# Mutating a minibinder against a plant pentacotripeptide-repeat region

The target was the pentacotripeptide-repeat region of a PRORP domain-containing protein from commelinids, a group of flowering plants. The site lay on helices and loops toward its C-terminal end.

Target sequence: MEKAGQEVDVHTYGVLVRALCMEGNMKDARKLFHSMGEKGVKPSNVIYDMMIYGYGRERSSYKALKLIMEMRQKNLVPNSASYGLTIRVLCKDDKCQEAEALLDDMVRAGLQTSESICQALLDAKARLRGSTDVSFV

Starting minibinder, 87 residues: QKYSPSQIIYIVYRRSSEPNPNYDELLALLEQARQMYIEAGKKKKATLLLDLIKQLRKQIKKGPNSEVLQDLLLKFAKSSSSDDDDD

This is the structural model for those sequences.
Amino acid sequence: MEKAGQEVDVHTYGVLVRALCMEGNMKDARKLFHSMGEKGVKPSNVIYDMMIYGYGRERSSYKALKLIMEMRQKNLVPNSASYGLTIRVLCKDDKCQEAEALLDDMVRAGLQTSESICQALLDAKARLRGSTDVSFV
Amino acid sequence: QKYSPSQIIYIVYRRSSEPNPNYDELLALLEQARQMYIEAGKKKKATLLLDLIKQLRKQIKKGPNSEVLQDLLLKFAKSSSSDDDDD
Repeated sequence: MEKAGQEVDVHTYGVLVRALCMEGNMKDARKLFHSMGEKGVKPSNVIYDMMIYGYGRERSSYKALKLIMEMRQKNLVPNSASYGLTIRVLCKDDKCQEAEALLDDMVRAGLQTSESICQALLDAKARLRGSTDVSFV
Repeated sequence: QKYSPSQIIYIVYRRSSEPNPNYDELLALLEQARQMYIEAGKKKKATLLLDLIKQLRKQIKKGPNSEVLQDLLLKFAKSSSSDDDDD
């Protein structure tokens, strides 16, 4: 929003946050996200989902998880893509317990799980079971 | 609504470790997943799942052990995870 708009709305923040997240500049994206709260502009689902996307892409699984939990505390529901990306990154980091807890939250939020999410959890568990089950020395 | 077969496998996996699982319910869920594979034309997966169900029935009959049942479920999940499902 230019001078004539007199205020920066949620949509304008969304465009800026998306651009920074797509560049991988999560430091500046986080600063901008924080400044929204200081200026009394409440982040929308879209802005949260963009931040979660950015953190998921850089493999910051716990930061993405923290934002999902923050959304839920504010009675906002992340989209299925935000849950799915975060669960898959948690699985790749061998954080299966956290990934399962997040899947349980996705169900409690009324979202349908997906075949790919459940398969990712099963695959991660099979990797851990196989590494402890076989004749490793 | 309807669960996918992988969602059903995951549900069975989670419930098999609970105290006093209802094994008849778990087997019925797996048979439901098998029917879904049949309806989708995924014959290889349906056959693998039938073999899993038979192995699970045997293990439950011998004396159920959640760790053994979970191992069998995970072996199925790994063997059926191929994206190349050209029946």

All structures and binding outcomes here were computed rather than measured.

In the starting model, the binder's helices 1 and 4 faced a hydrophobic patch formed by target Leu103, Cys118, Leu121 and Leu122. The target's acidic Glu100 and Asp104 and basic Lys125 and Arg129 flanked it. Each candidate added binder mutations to the baseline, the best design so far, and these were carried forward only if it outranked that baseline.

## Glutamine 1, glutamine 7 and tyrosine 13 to methionine

This candidate's predicted affinity was lower than the baseline's. Binder Gln1 had made no steady contact, but on helix 1, Gln7 had hydrogen-bonded to target Thr113, and Tyr13 had rested against Leu122 and Lys125. Methionine lacks glutamine's hydrogen-bonding amide, a possible cost, although the candidate could not be placed reliably.

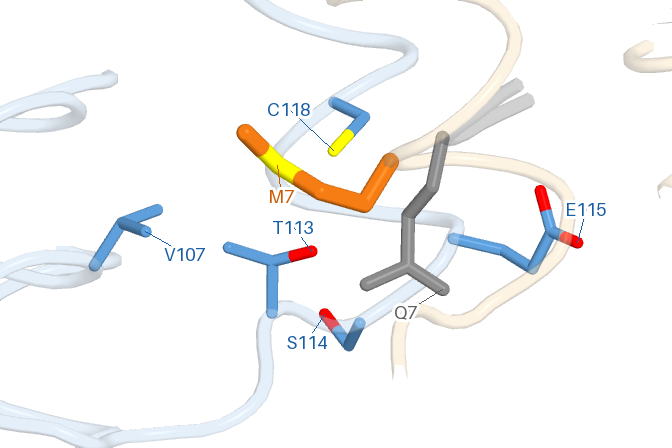
Binder glutamine 7 (gray, old) to methionine (orange, new), with target Thr113, Ser114 and Cys118 (blue). Dashes in these pictures mark polar contacts in a single prediction; the discussion ignores those that don't recur across predictions.

## Serine 4 to aspartate and glutamine 70 to valine

These mutations produced weaker predicted binding. The binder's loop residue Ser4 had grazed target Glu115, and Gln70 on helix 4 had hydrogen-bonded to Arg129. Aspartate might repel the glutamate, and valine's side chain cannot hydrogen-bond, but the new pose was too uncertain to check either idea.

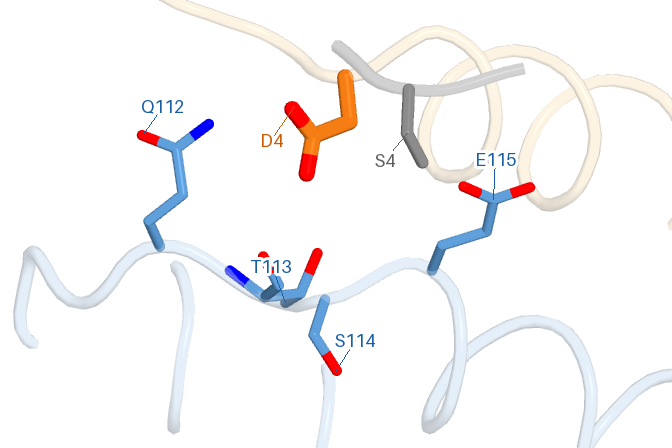
Binder serine 4 to aspartate, with target Thr113 and Glu115.

## Tyrosine 10 to tryptophan and leucine 74 to methionine

This candidate was predicted to be a far weaker binder than the baseline. Binder Tyr10 had covered the hydrophobic patch while hydrogen-bonding to target Glu100, and binder Leu74 had nestled among Leu122, Lys125, Ala126 and Arg129. No dependable pose emerged; perhaps one or both sites required a particular shape as well as hydrophobicity.

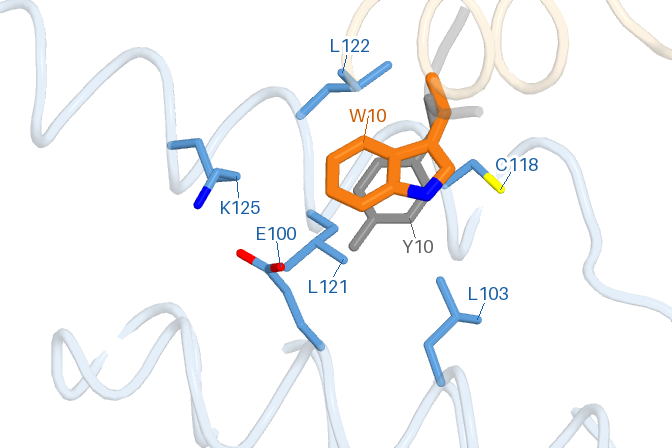
Binder tyrosine 10 to tryptophan, with target Glu100, Leu103 and Leu122.

## Tyrosine 10 to histidine, glutamine 70 to leucine and aspartate 71 to glycine

The binder bearing these mutations was expected to stick far worse than the baseline. Its Asp71 had formed a salt bridge with target Arg129, beside Gln70's hydrogen bond. Neither replacement side chain could supply those bonds, and histidine offered the patch a smaller, more polar ring. Without a trustworthy pose, these causes remained conjecture.

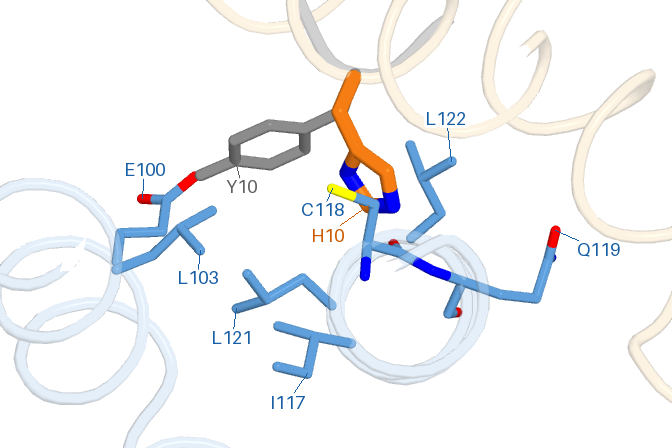
Binder tyrosine 10 to histidine, overlaid on the earlier pose, with target Glu100, Cys118 and Leu122.

## Isoleucine 9 to valine, leucine 74 to glutamine and serine 81 to proline

Computed affinity fell far below the baseline's. Binder Ile9 and Leu74 had both touched target Leu122, and Ser81 had met Gln119. The new arrangement was unresolved, but a shorter valine, a polar glutamine and a helix-disrupting proline could each have loosened that packing.

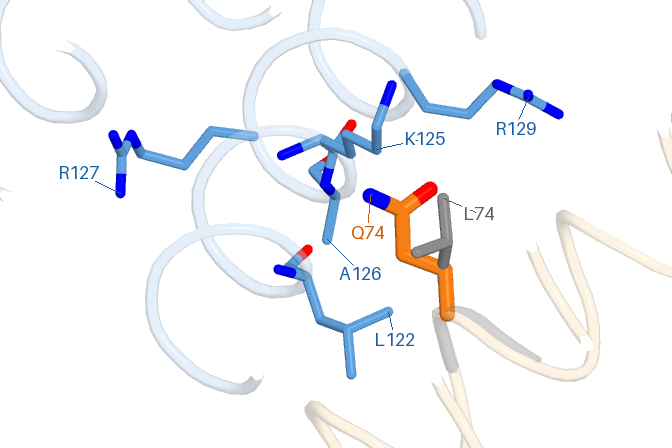
Binder leucine 74 to glutamine, overlaid on the earlier pose, with target Leu122, Ala126 and Arg129.

## Glutamine 70 and aspartate 71 to tryptophan

The two tryptophans produced much weaker predicted binding. Both original binder residues had bonded to target Arg129. Aromatic rings can stack against arginine, but no convincing pose appeared, suggesting that these bulky groups were poor substitutes for its polar partners.

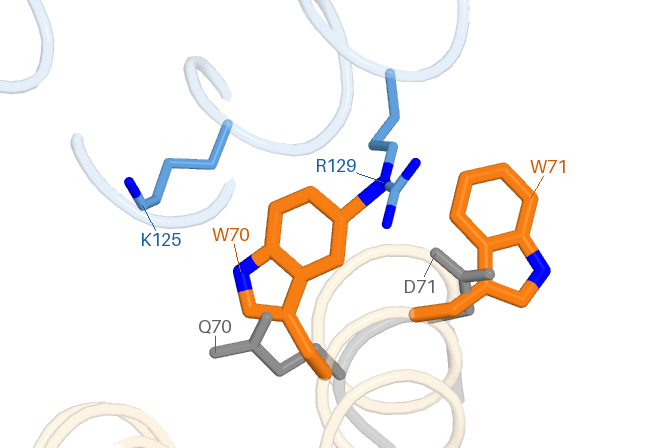
Binder glutamine 70 and aspartate 71 to tryptophan, with target Lys125 and Arg129.

## Serine 6 to alanine and aspartate 51 to isoleucine

This candidate was a stronger predicted binder and became the baseline. Binder Ser6 had leaned on target Glu115 and hydrogen-bonded to Gln119, whereas alanine only brushed these, Cys118 and Leu122. Position 51, on binder helix 3, made no steady contact before or after. The contacts did not explain the gain, though alanine's preference for helices may have helped.

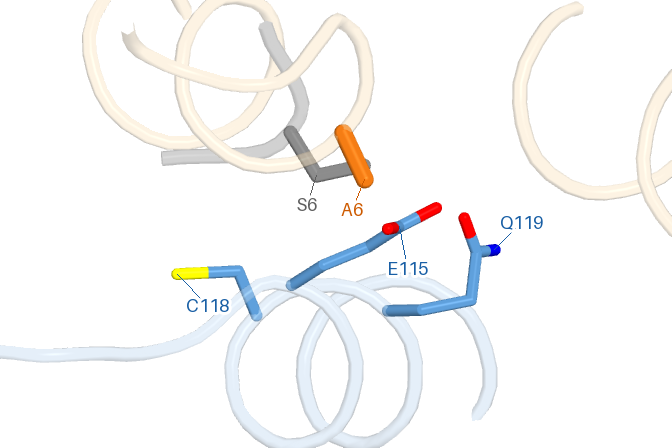
Binder serine 6 to alanine, with target Glu115, Cys118 and Gln119.

## Glutamine 70 to leucine and leucine 74 to valine

With this pair, the binder was predicted to hold the target far less well than the new baseline. Leucine removed the amide that had bonded to target Arg129, while valine, shorter and less suited to helices, may have underfilled the space beside target Leu122 and Ala126. The binder's placement was uncertain.

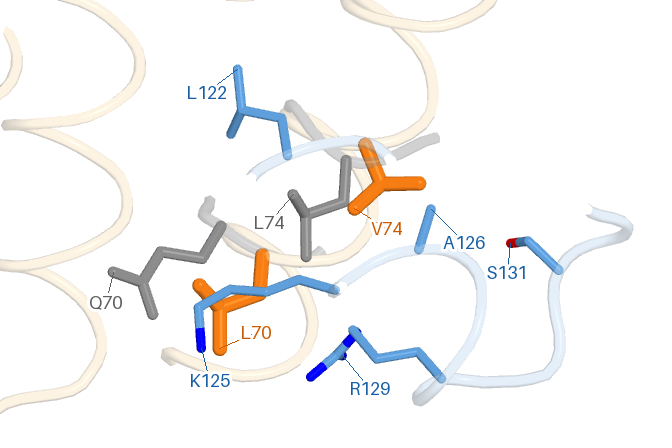
Binder glutamine 70 to leucine and leucine 74 to valine, with target Leu122, Ala126 and Arg129.

## Alanine 6 to glutamate and tyrosine 10 to phenylalanine

Predicted affinity was far lower than the baseline's, with no reliable pose. Phenylalanine kept the ring but lacked the hydroxyl for bonding to target Glu100, and glutamate introduced negative charge near target Glu115. Either could have been responsible.

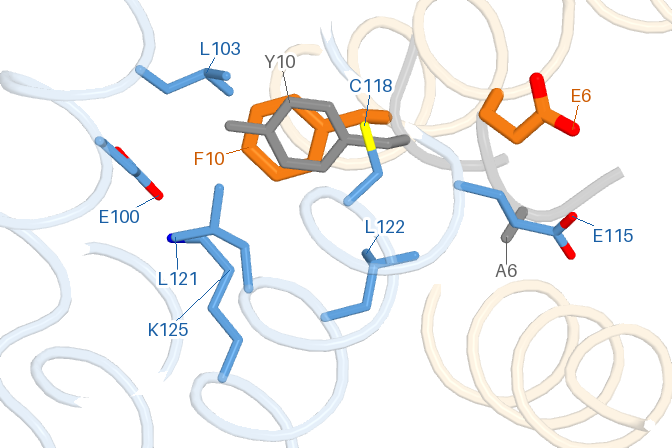
Binder alanine 6 to glutamate and tyrosine 10 to phenylalanine, with target Glu100, Glu115 and Leu122.

## Glutamate 67 to arginine and leucine 73 to valine

These helix 4 mutations left predicted binding about unaltered and were not kept. Binder Glu67's backbone hydrogen bond to target Arg129 gave way to two neighbouring positive charges, while position 73 stayed out of steady contact. The apparent repulsion carried no evident net cost.

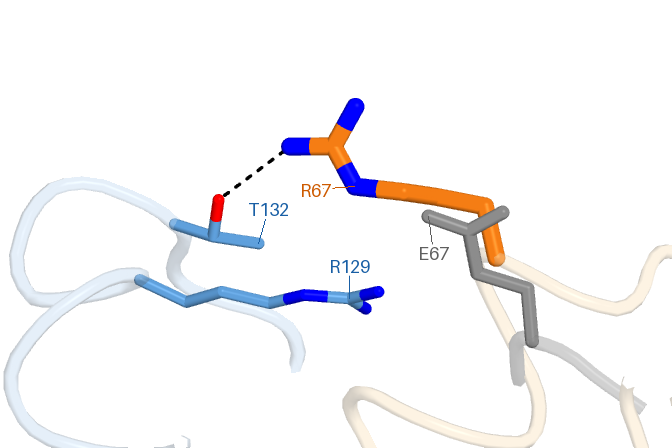
Binder glutamate 67 to arginine, with target Arg129 and Thr132.

## Tyrosine 10 to histidine, tyrosine 13 to asparagine and arginine 14 to isoleucine

This candidate was modelled as a much weaker binder than the baseline. Both binder tyrosines had contacted target Leu122, and Arg14 had formed salt bridges with Glu100 and Asp104. Helix 1 probably lost packing and charge pairing together, although no credible pose showed how.

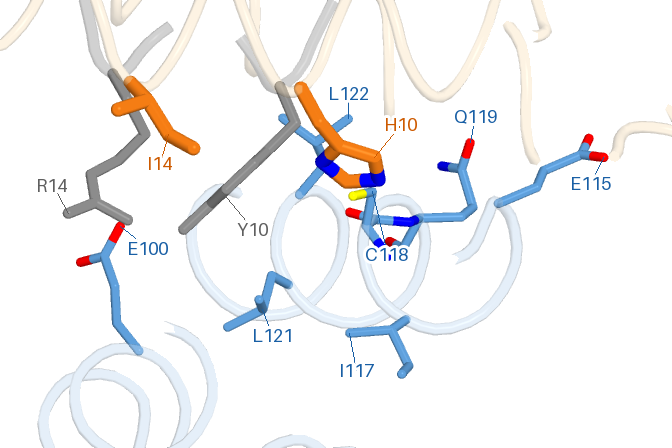
Binder tyrosine 10 to histidine and arginine 14 to isoleucine, overlaid on the earlier pose, with target Glu100 and Leu122.

## Serine 4 to glycine, glutamine 55 to lysine and glutamate 67 to arginine

The binder bearing this trio was predicted to stick far better, and it became the baseline. Its Gly4 touched target Glu115 more lightly than serine had, while Ala6 gained a backbone hydrogen bond to that glutamate. On helix 3, Lys55 newly grazed target Phe136, and on helix 4, Arg67 again approached target Arg129. Glycine's flexibility may have let helix 1 settle, but no mutation was tested alone.

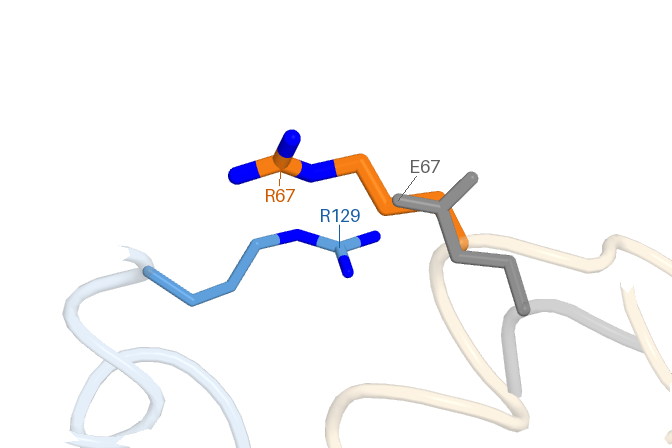
Binder glutamate 67 to arginine, with target Arg129.

## Arginine 67 to lysine and phenylalanine 76 to leucine

Against the new baseline, computed affinity was lower. Binder Arg67 had been near target Arg129, and Phe76 had lain against Phe136; neither replacement made steady contact. Binder Tyr10 also stopped packing against target Glu100, hinting at a wider shift, though the cause remained unclear.

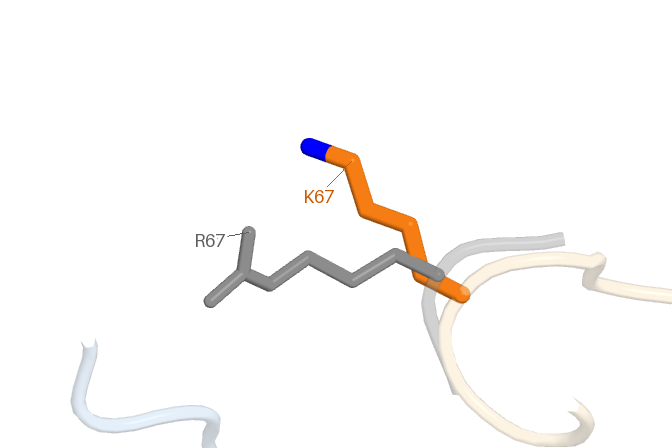
Binder arginine 67 to lysine, with the old binder overlaid on the new pose and no target residue near enough to draw.

## Leucine 52 to glutamate and phenylalanine 76 to tryptophan

This pair produced essentially unchanged predicted binding, so the baseline stood. Both binder positions lost contact with target Phe136, and Arg14 lost its salt bridge to Glu100, while binder Pro5 gained packing against Glu115. The lost contacts therefore seemed dispensable or compensated.

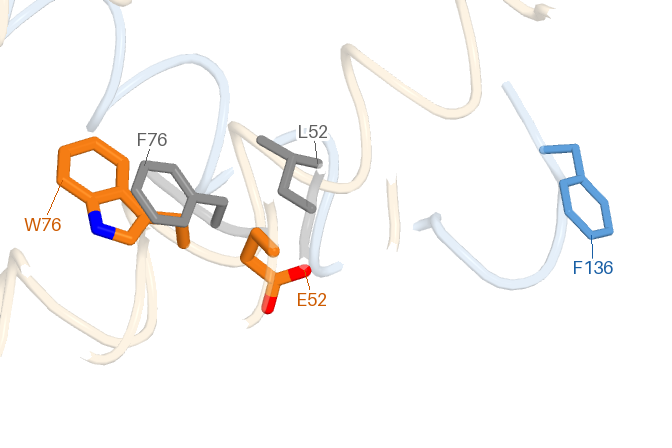
Binder leucine 52 to glutamate and phenylalanine 76 to tryptophan, with target Phe136.

## Arginine 14 to phenylalanine, lysine 55 to arginine and aspartate 71 to glutamate

This candidate was a weaker predicted binder than the baseline. Binder position 14 traded salt bridges with target Glu100 and Asp104 for packing against Leu122 and Lys125, and position 55 lost its light touch on Phe136. Binder Glu71 still paired with target Arg129 but approached the negative Asp133. Poorer charge matching was a plausible explanation.

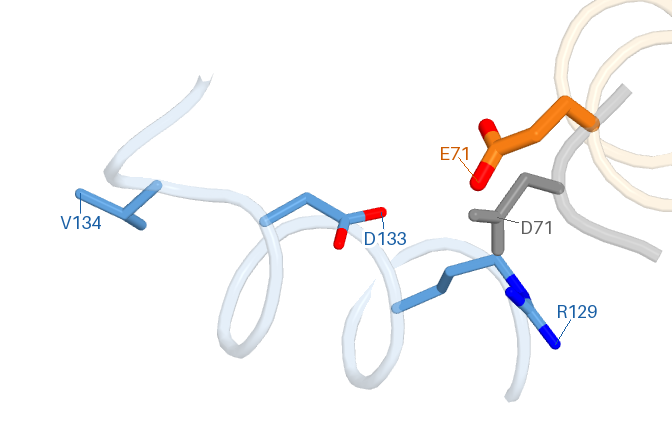
Binder aspartate 71 to glutamate, with target Arg129 and Asp133.

## Leucine 74 to isoleucine and serine 81 to glutamine

This binder was expected to stick far worse than the baseline. Its Ile74 retained target Lys125 and Ala126 but lost Leu122 and Arg129, while Gln81 reached Asp123 as well as Gln119. Binder Gln7 lost its bond to the Thr113 backbone, and Arg14 its bridge to Glu100. Isoleucine branches nearer the backbone than leucine and may have unsettled the interface, though the larger Gln81 could have too.

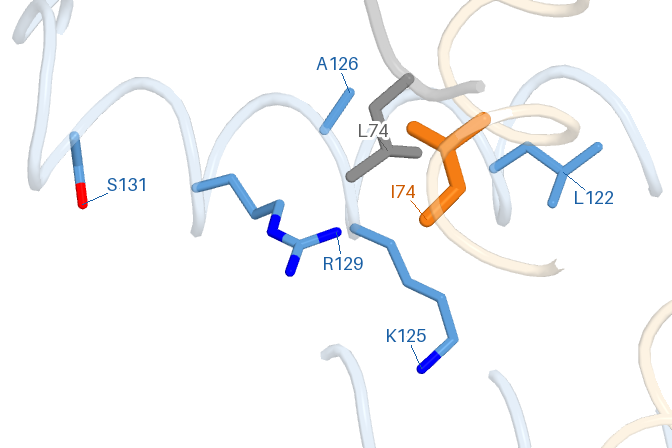
Binder leucine 74 to isoleucine, with target Leu122, Lys125, Ala126 and Arg129.

## Isoleucine 51 to aspartate and arginine 67 to glutamate

Predicted affinity was similar to the baseline's, and these reversions were not kept. Binder Ile51, which by now touched target Phe136, and Arg67, near target Arg129, gave way to residues without steady contacts. The earlier gains may thus have come from their companion mutations, unless the two reversions offset each other.

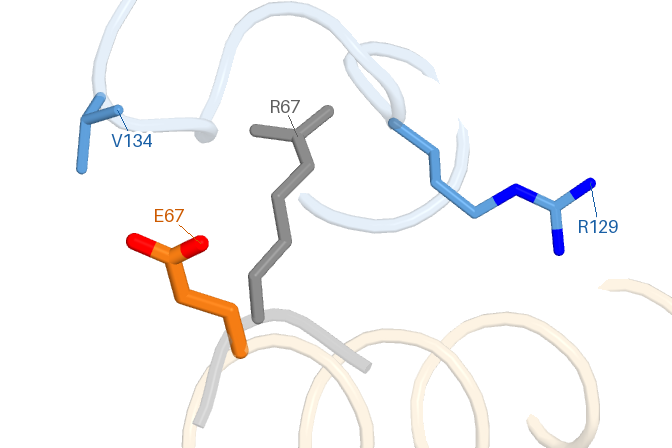
Binder arginine 67 to glutamate, with target Arg129 and Val134.

## The final design and what the target favored

The best design, predicted to bind far better than the start, carried serine 4 to glycine, serine 6 to alanine, aspartate 51 to isoleucine, glutamine 55 to lysine and glutamate 67 to arginine.

Final sequence: QKYGPAQIIYIVYRRSSEPNPNYDELLALLEQARQMYIEAGKKKKATLLLILIKKLRKQIKKGPNSRVLQDLLLKFAKSSSSDDDDD

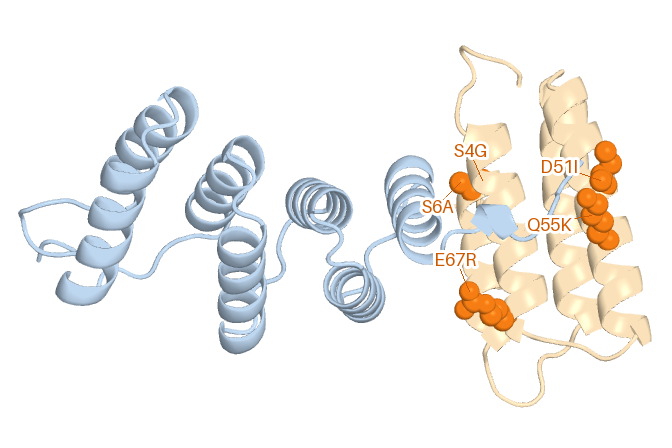
The final complex, with the target pale blue, the binder pale orange and mutated side chains as orange spheres.

The predictions favored a closely fitted hydrophobic centre: binder Tyr10 across the patch with its hydroxyl available to target Glu100, and binder Leu74, Ile9 and Ala77 around target Leu122. They favored complementary polar groups around it, with binder Gln7 meeting target Thr113, positive Arg14 meeting Glu100 and Asp104, and Gln70 and negative Asp71 meeting Arg129. Small residues at binder positions 4 and 6 accompanied the gains, while the charge at 67 and packing against target Phe136 appeared more negotiable.

Because mutations came in groups, individual preferences remained inferences. Within that limit, the predictions argued against reshaping binder Tyr10 or Leu74 even conservatively, placing acids near target Glu115, or removing the polar partners of target Glu100, Asp104 and Arg129.